Editing a minibinder against an XRE family regulator

The target was an XRE family transcriptional regulator from Acuticoccus, possibly one domain of it.

Target sequence: MDRDTIVNSFREAPVDGVSGENGADPYDRRVGQRIRERRKARRMTLEDVASACGISTAQLSMIERGLASPSVKGLREICRTLDINLLWLFEEEVDRGPEAGLIVRRHRRKHFDLAQKKMHKELLTPDFSGRLQFLWIEMQPGSSSGPDPYAHDGEETGLVLEGRMSLVVDGAEFILDEGDSFRFESHRPHRFSNAGDTLCKVIWVCTPPFY

The starting binder had 94 residues: DPVLDELRRELQQVKREYQEKRENPEETTEEEKEDLLNRFIEIIMQLPRHILRNPNVSPETKREFFRFFREQAKFYAVLLEFMGRPESYYFLSN

The two are predicted to dock like this:
Amino acid sequence: MDRDTIVNSFREAPVDGVSGENGADPYDRRVGQRIRERRKARRMTLEDVASACGISTAQLSMIERGLASPSVKGLREICRTLDINLLWLFEEEVDRGPEAGLIVRRHRRKHFDLAQKKMHKELLTPDFSGRLQFLWIEMQPGSSSGPDPYAHDGEETGLVLEGRMSLVVDGAEFILDEGDSFRFESHRPHRFSNAGDTLCKVIWVCTPPFY
Amino acid sequence: DPVLDELRRELQQVKREYQEKRENPEETTEEEKEDLLNRFIEIIMQLPRHILRNPNVSPETKREFFRFFREQAKFYAVLLEFMGRPESYYFLSN
């Protein structure tokens, strides 16, 4: 199989008459749907994302509806703007039957591996479409949310399951040990870090989701 | 599976090119780093395209393809660090 045949078979042609598929390729529909879901979860308008990517709102709208196929470079720009891993766009969506949208089995949790922060997160809710974001967070010694406090809309609460955590809210630092819990309004500038020399585990709930 | 075997061969070539460039970072341009990442993505995107465009693919074959896809996530993170673009998040289902 020559290279031109392989490349052409995976390069999406312009919308020009794929018979019997309601005008949109299943691949393009899947990619577009996930982009739209992420944009809405981030509470960004078509204009916000399109202008950051250097494309028109019409073009982004067509991509989201599965009516246009972005290049690899275009996908990378969209993912950067929406702060998502490009590979997530292509993850398998498995039919879980009656568990769909309700149950997250431990071996099926979605994972965030933040190696630069020495931090690992697992999503305990099925996705980000509900009103709650529930996370399992593991912090190695030296791990933090980053050097600067941050803020967002909402409310959050959590519980330290193991180890010791530093929580800073409005510039005030609190050291939390195993079994300690917290709650605060998310608009208050905050940051957190591992305050000990062993692994710190914490479960953390936010409303609304902000990923 | 012949599709998967071909993709393995193509990805092995990308991984070899990465190793060569990692060993000679001062001789590697930003454009060369971008081309390497784009080529990886183009190859890995063939998996979901094949699966989604072929409804008769067996459930066993789908699981094998997505397992392979997830195995590549670690290398993707390595490439992003090599490009100086640390990954904020990535989501993997088991």

The site was mostly helical, with the target's greasy Y27, V72, L75, L86, L87 and F90 bordered by charged D25, R30, R76 and E92. The binder initially met it with its second and third helices, while its tail reached toward target F112.

All structures and outcomes here were computed, and none was checked by experiment. Each design was compared with the template, meaning the best binder so far, and edit positions refer to the binder.

Design 1. The binder with R to W at position 85, Y to N at position 89 and N to Y at position 94 was a predicted hit comparable to the template. Removing the arginine ended a like-charge encounter with target R76 and R80, but position 89 lost its packing on target F112 and L114, and position 94 traded a hydrogen bond to target H107 for packing on target E91. These may have cancelled out.

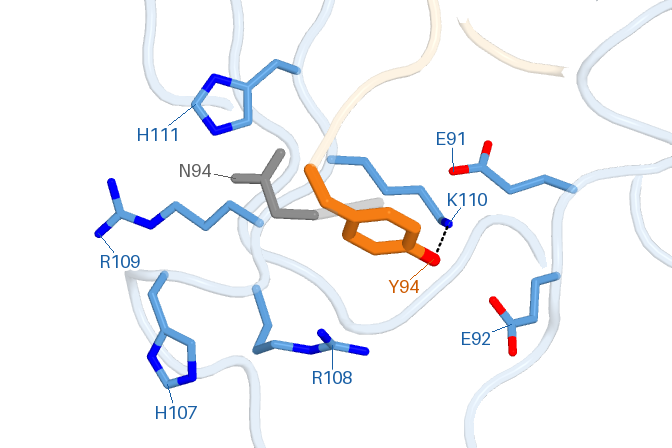
N to Y at position 94 near target E91 and H107, with the old side chain gray, the new one orange and target residues blue. In every panel, a dashed line is a polar contact in that particular model; the discussion ignores those that don't recur across predictions.

Design 2. L to Y at position 37, Q to I at position 46, R to K at position 53 and F to R at position 91 appeared to impair predicted binding severely. No reliable pose emerged. The old residues had touched target R76, F10, D25 and F112, respectively, so the damage could have come from several places.

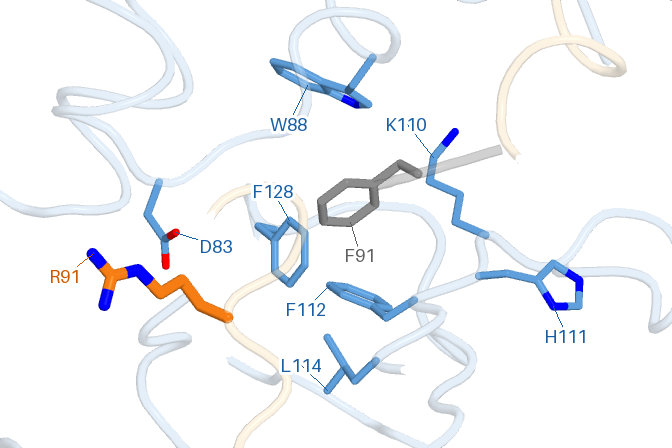
F to R at position 91, overlaid on the earlier pose, near target W88, F112 and F128.

Design 3. The variant with L to Q at position 52, F to R at position 66 and E to L at position 87 was expected to bind about as well as the template. Position 52 exchanged packing on target Y27 and R30 for a hydrogen bond to D25, and position 66 stayed against target E92. The new leucine found target D83, I84 and N85, but the binder shifted and its R53 lost a salt bridge.

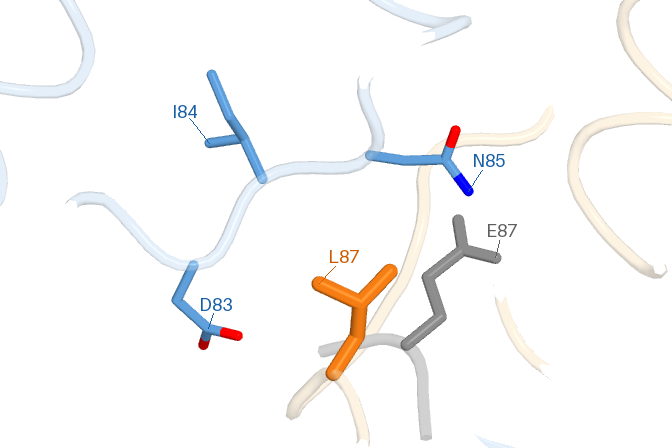
E to L at position 87 near target D83, I84 and N85.

Design 4. With Y to L at position 89, the variant behaved in the model as a binder equivalent to the template. The leucine kept none of the tyrosine's contacts, while the binder moved and picked up others, including target F10. The tyrosine therefore seemed dispensable.

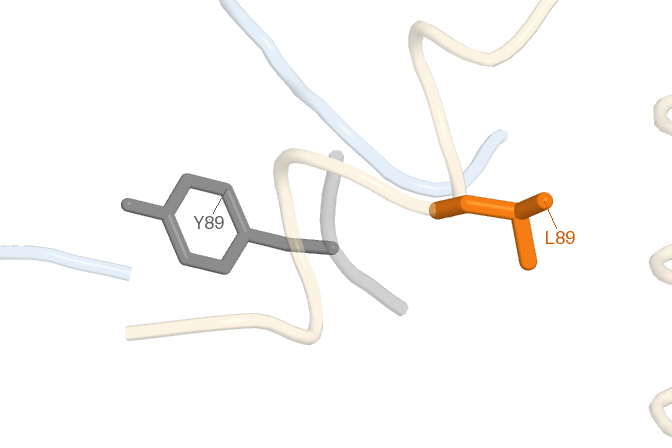
Y to L at position 89, with the old binder overlaid on the new pose and no target residue close enough to draw.

Design 5. The binder with R to V at position 53, F to Y at position 66, F to I at position 91 and N to L at position 94 was another comparable hit in prediction. Position 66 still lay on target E92, but the other three contacts faded. Binder R49 formed salt bridges with target D25 and D28, perhaps covering for the lost R53.

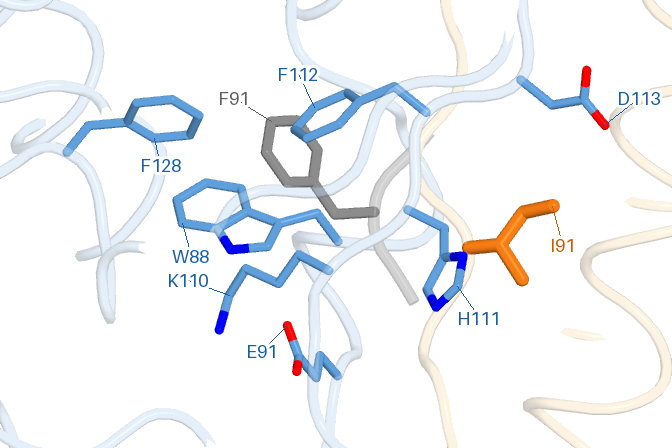
F to I at position 91 near target K110, H111 and F112.

Design 6. E to M at position 34, R to F at position 49, A to K at position 73 and E to N at position 87 appeared to weaken predicted binding drastically. The model found no dependable pose. Methionine could not replace the glutamate's salt bridge with target R76, and lysine may have crowded target L87, but no edit was isolated.

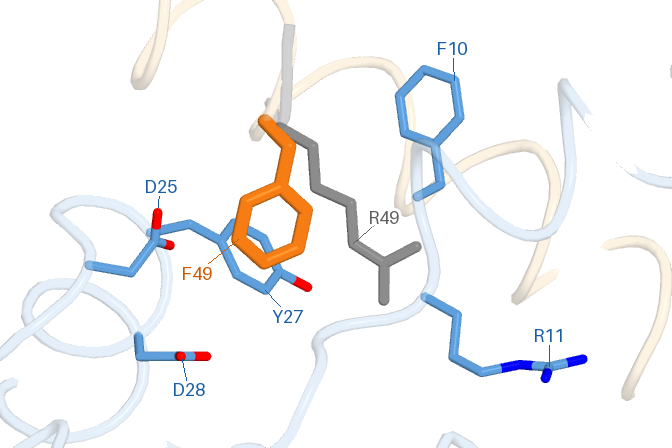
R to F at position 49, overlaid on the earlier pose, near target D25, Y27 and D28.

Design 7. The variant with F to Y at position 66 was predicted to bind more tightly, and became the template. Both rings packed on target E92. A hydroxyl may suit this charged edge, although no new hydrogen bond appeared to explain the gain. The same edit had brought no net benefit among its companions in design 5.

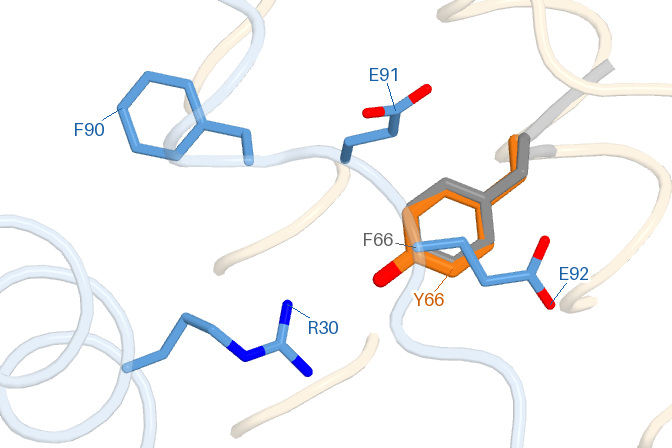
F to Y at position 66 near target R30, F90, E91 and E92.

Design 8. With E to A at position 6, F to V at position 69, F to I at position 91 and N to D at position 94, the variant was modelled as equivalent to the template. The smaller side chains at 69 and 91 gave up packing on target L87, F90 and F112. In the shifted pose, binder I44 reached target F90, possibly compensating.

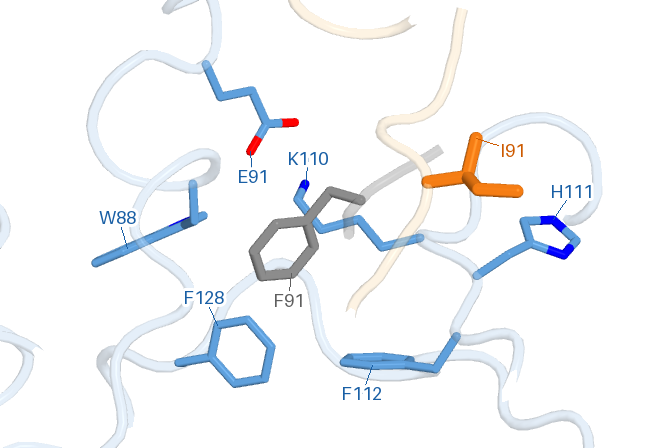
F to I at position 91 near target H111, F112 and F128.

Design 9. The binder with D to M at position 35, L to F at position 37, Y to F at position 66 and F to Q at position 91 was a weaker predicted hit. Position 66 moved from target E92 to F90, position 91 left target F112, and binder I41 lost target R76. Undoing the helpful tyrosine plausibly contributed.

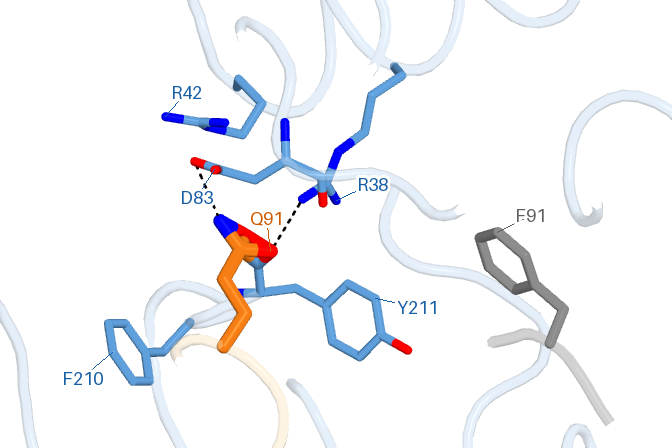
F to Q at position 91, with the old binder overlaid on the new pose, near target D83 and Y211.

Design 10. E to Q at position 10, I to M at position 41, R to P at position 53 and F to L at position 91 appeared to impair modelled binding badly. No convincing pose remained. The isoleucine had sat centrally against target V72, R76 and L86, and proline could have disturbed the helix facing target D25, making both reasonable suspects.

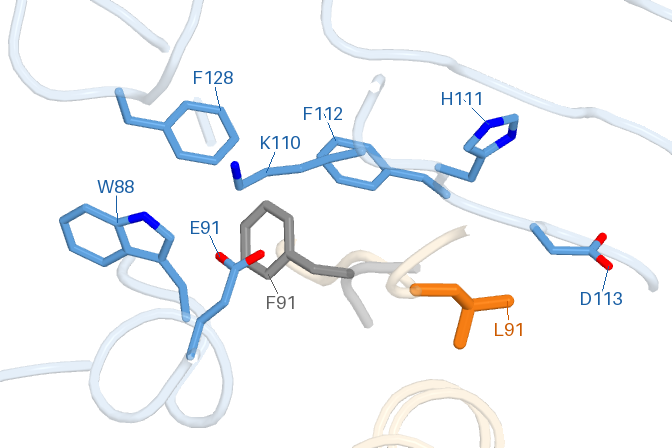
F to L at position 91 near target W88, F112 and F128.

Design 11. The variant with Q to M at position 13, E to W at position 42 and M to F at position 45 was expected to bind far less tightly. Yet the methionine reached target R3, the tryptophan added target F10, R11 and A13, and the phenylalanine traded target Y27 for L75 and L86. These contacts did not explain the loss, though the extra bulk may have forced the accompanying shift in pose.

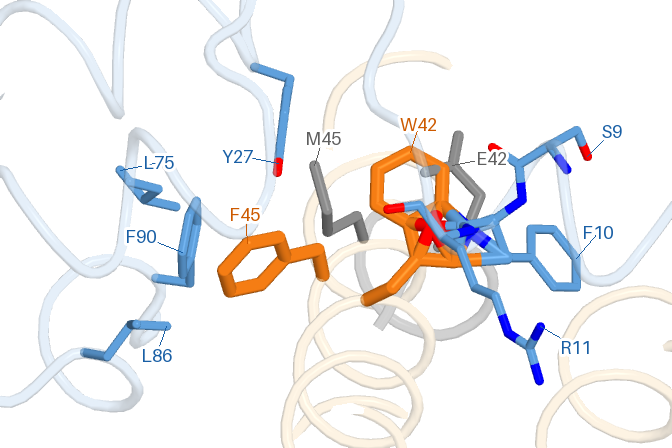
E to W at position 42 and M to F at position 45 near target F10, R11, L75 and F90.

Design 12. With R to I at position 39, K to H at position 62 and L to T at position 92, the variant behaved as a severely compromised binder in the model. It had no trustworthy pose. The old residues had at most grazed the target, so their contacts offered no explanation.

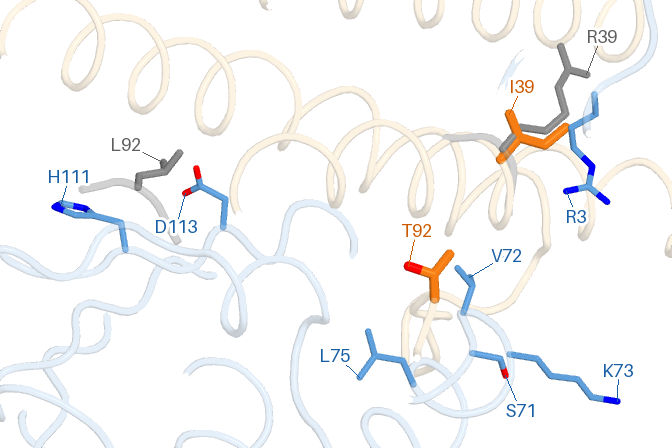
L to T at position 92 and R to I at position 39, overlaid on the earlier pose, with target H111, D113 and V72.

Design 13. The binder with Y to E at position 89, L to S at position 92 and N to D at position 94 was a stronger predicted hit, and became the template. The glutamate left target L114, packed on F112 and Y211, and formed a salt bridge with K121. The serine paired backbone to backbone with target H111, which the aspartate also hydrogen bonded. Together they seemed to anchor the tail through polar contacts.

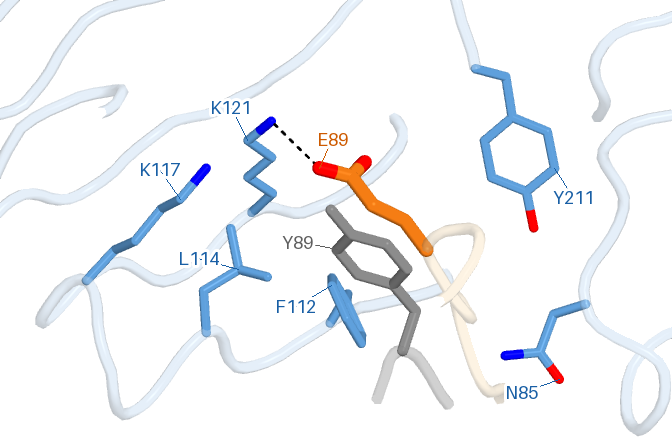
Y to E at position 89 near target F112, K121 and Y211.

Design 14. P to S at position 48, F to V at position 69 and F to E at position 91 appeared to improve predicted binding, and were carried forward. The serine kept the proline's contacts with target Y27 and F90, and may have eased the helix. The glutamate abandoned extensive packing around target F112. The valine kept target F90 but released L87, which binder F40 and I44 took up as the pose shifted, so the gain may have come from reseating the second helix.

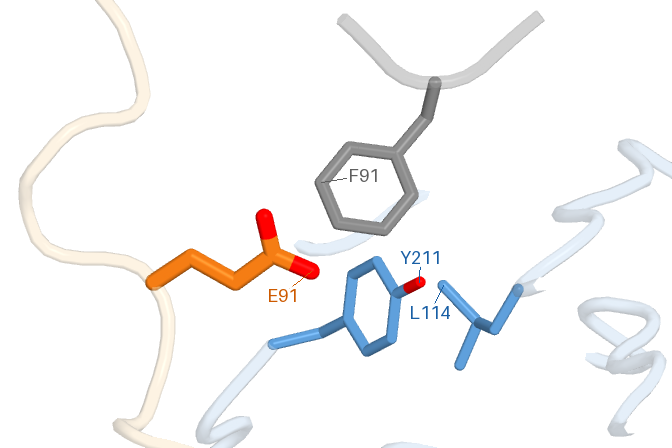
F to E at position 91, with the old binder overlaid on the new pose, near target L114 and Y211.

Design 15. The variant with L to I at position 11, L to M at position 47, S to L at position 88 and Y to E at position 90 was predicted to bind more tightly, and became the template. None of the new residues touched the target steadily, and binder Y66 lost a recently gained hydrogen bond to target R30. Any benefit was presumably indirect.

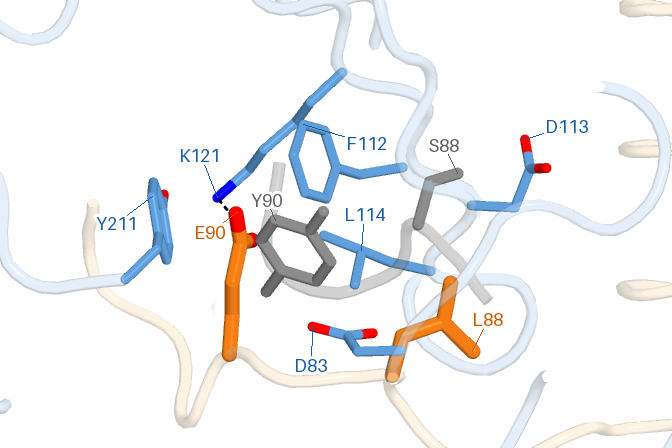
Y to E at position 90 and S to L at position 88, with the old binder overlaid on the new pose, near target F112 and Y211.

Design 16. With N to D at position 56, the variant was modelled as a binder equivalent to the template. Neither side chain held a target contact, which fitted a tolerant loop position, although the pose shifted and binder L52 reached target P26.

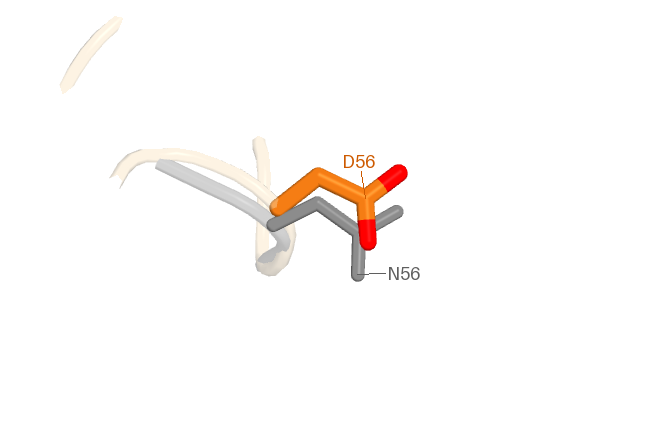
N to D at position 56, with the old binder overlaid on the new pose and no target residue close enough to draw.

Design 17. The binder with R to H at position 49, R to Q at position 85 and S to T at position 93 was a weaker predicted hit. The histidine still packed on target Y27, while the other two made no steady contact. Losing positive charge near target D25 and D28 might have mattered, but the contacts left the cause unclear.

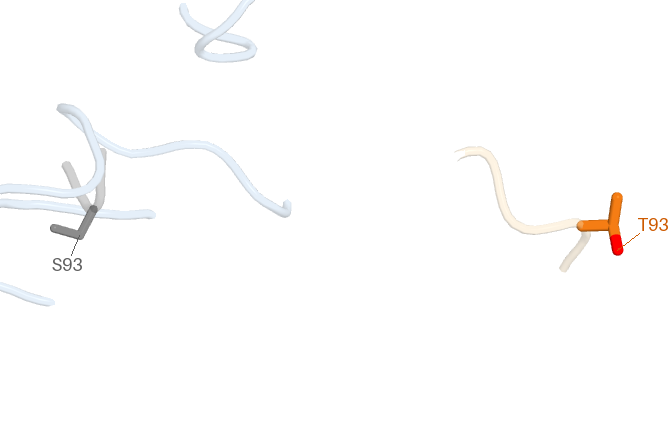
S to T at position 93, with the old binder overlaid on the new pose and no target residue close enough to draw.

The best binder was design 15, which combined the edits of designs 7, 13, 14 and 15 and was predicted to bind far better than the start, with a confidently modelled interface.

Final sequence: DPVLDELRREIQQVKREYQEKRENPEETTEEEKEDLLNRFIEIIMQMSRHILRNPNVSPETKREFYRFVREQAKFYAVLLEFMGRPELEEESSD

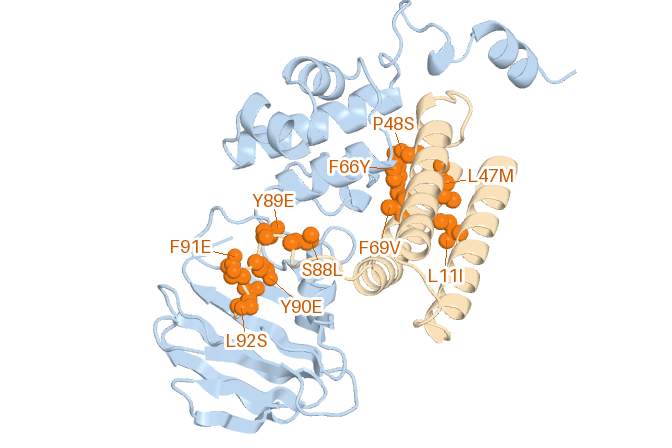
The final complex, with the target pale blue, the binder pale orange and side chains that differ from the start as orange spheres.

The predictions favored a second helix with hydrophobic F40, I41, I44 and M45 covering target V72, L86, L87 and F90. At one end, acidic binder E34 and polar N38 bonded to target R76, with binder L37 packed alongside. At the other, small S48, R49 and L52 lay on target Y27, and basic binder R53 paired with target D25. On the third helix, binder Y76 covered target N85 to L87, and tyrosine at 66, beside target E91 and E92, was the only improvement isolated by a single edit.

The predictions also favored a more acidic tail without its aromatic residues, though it ended with no steady target contact. They argued against aromatic replacements at binder positions 37, 42, 45 and 49, and against disturbing E34 or I41, with the caution that each of those edits was tried only alongside others.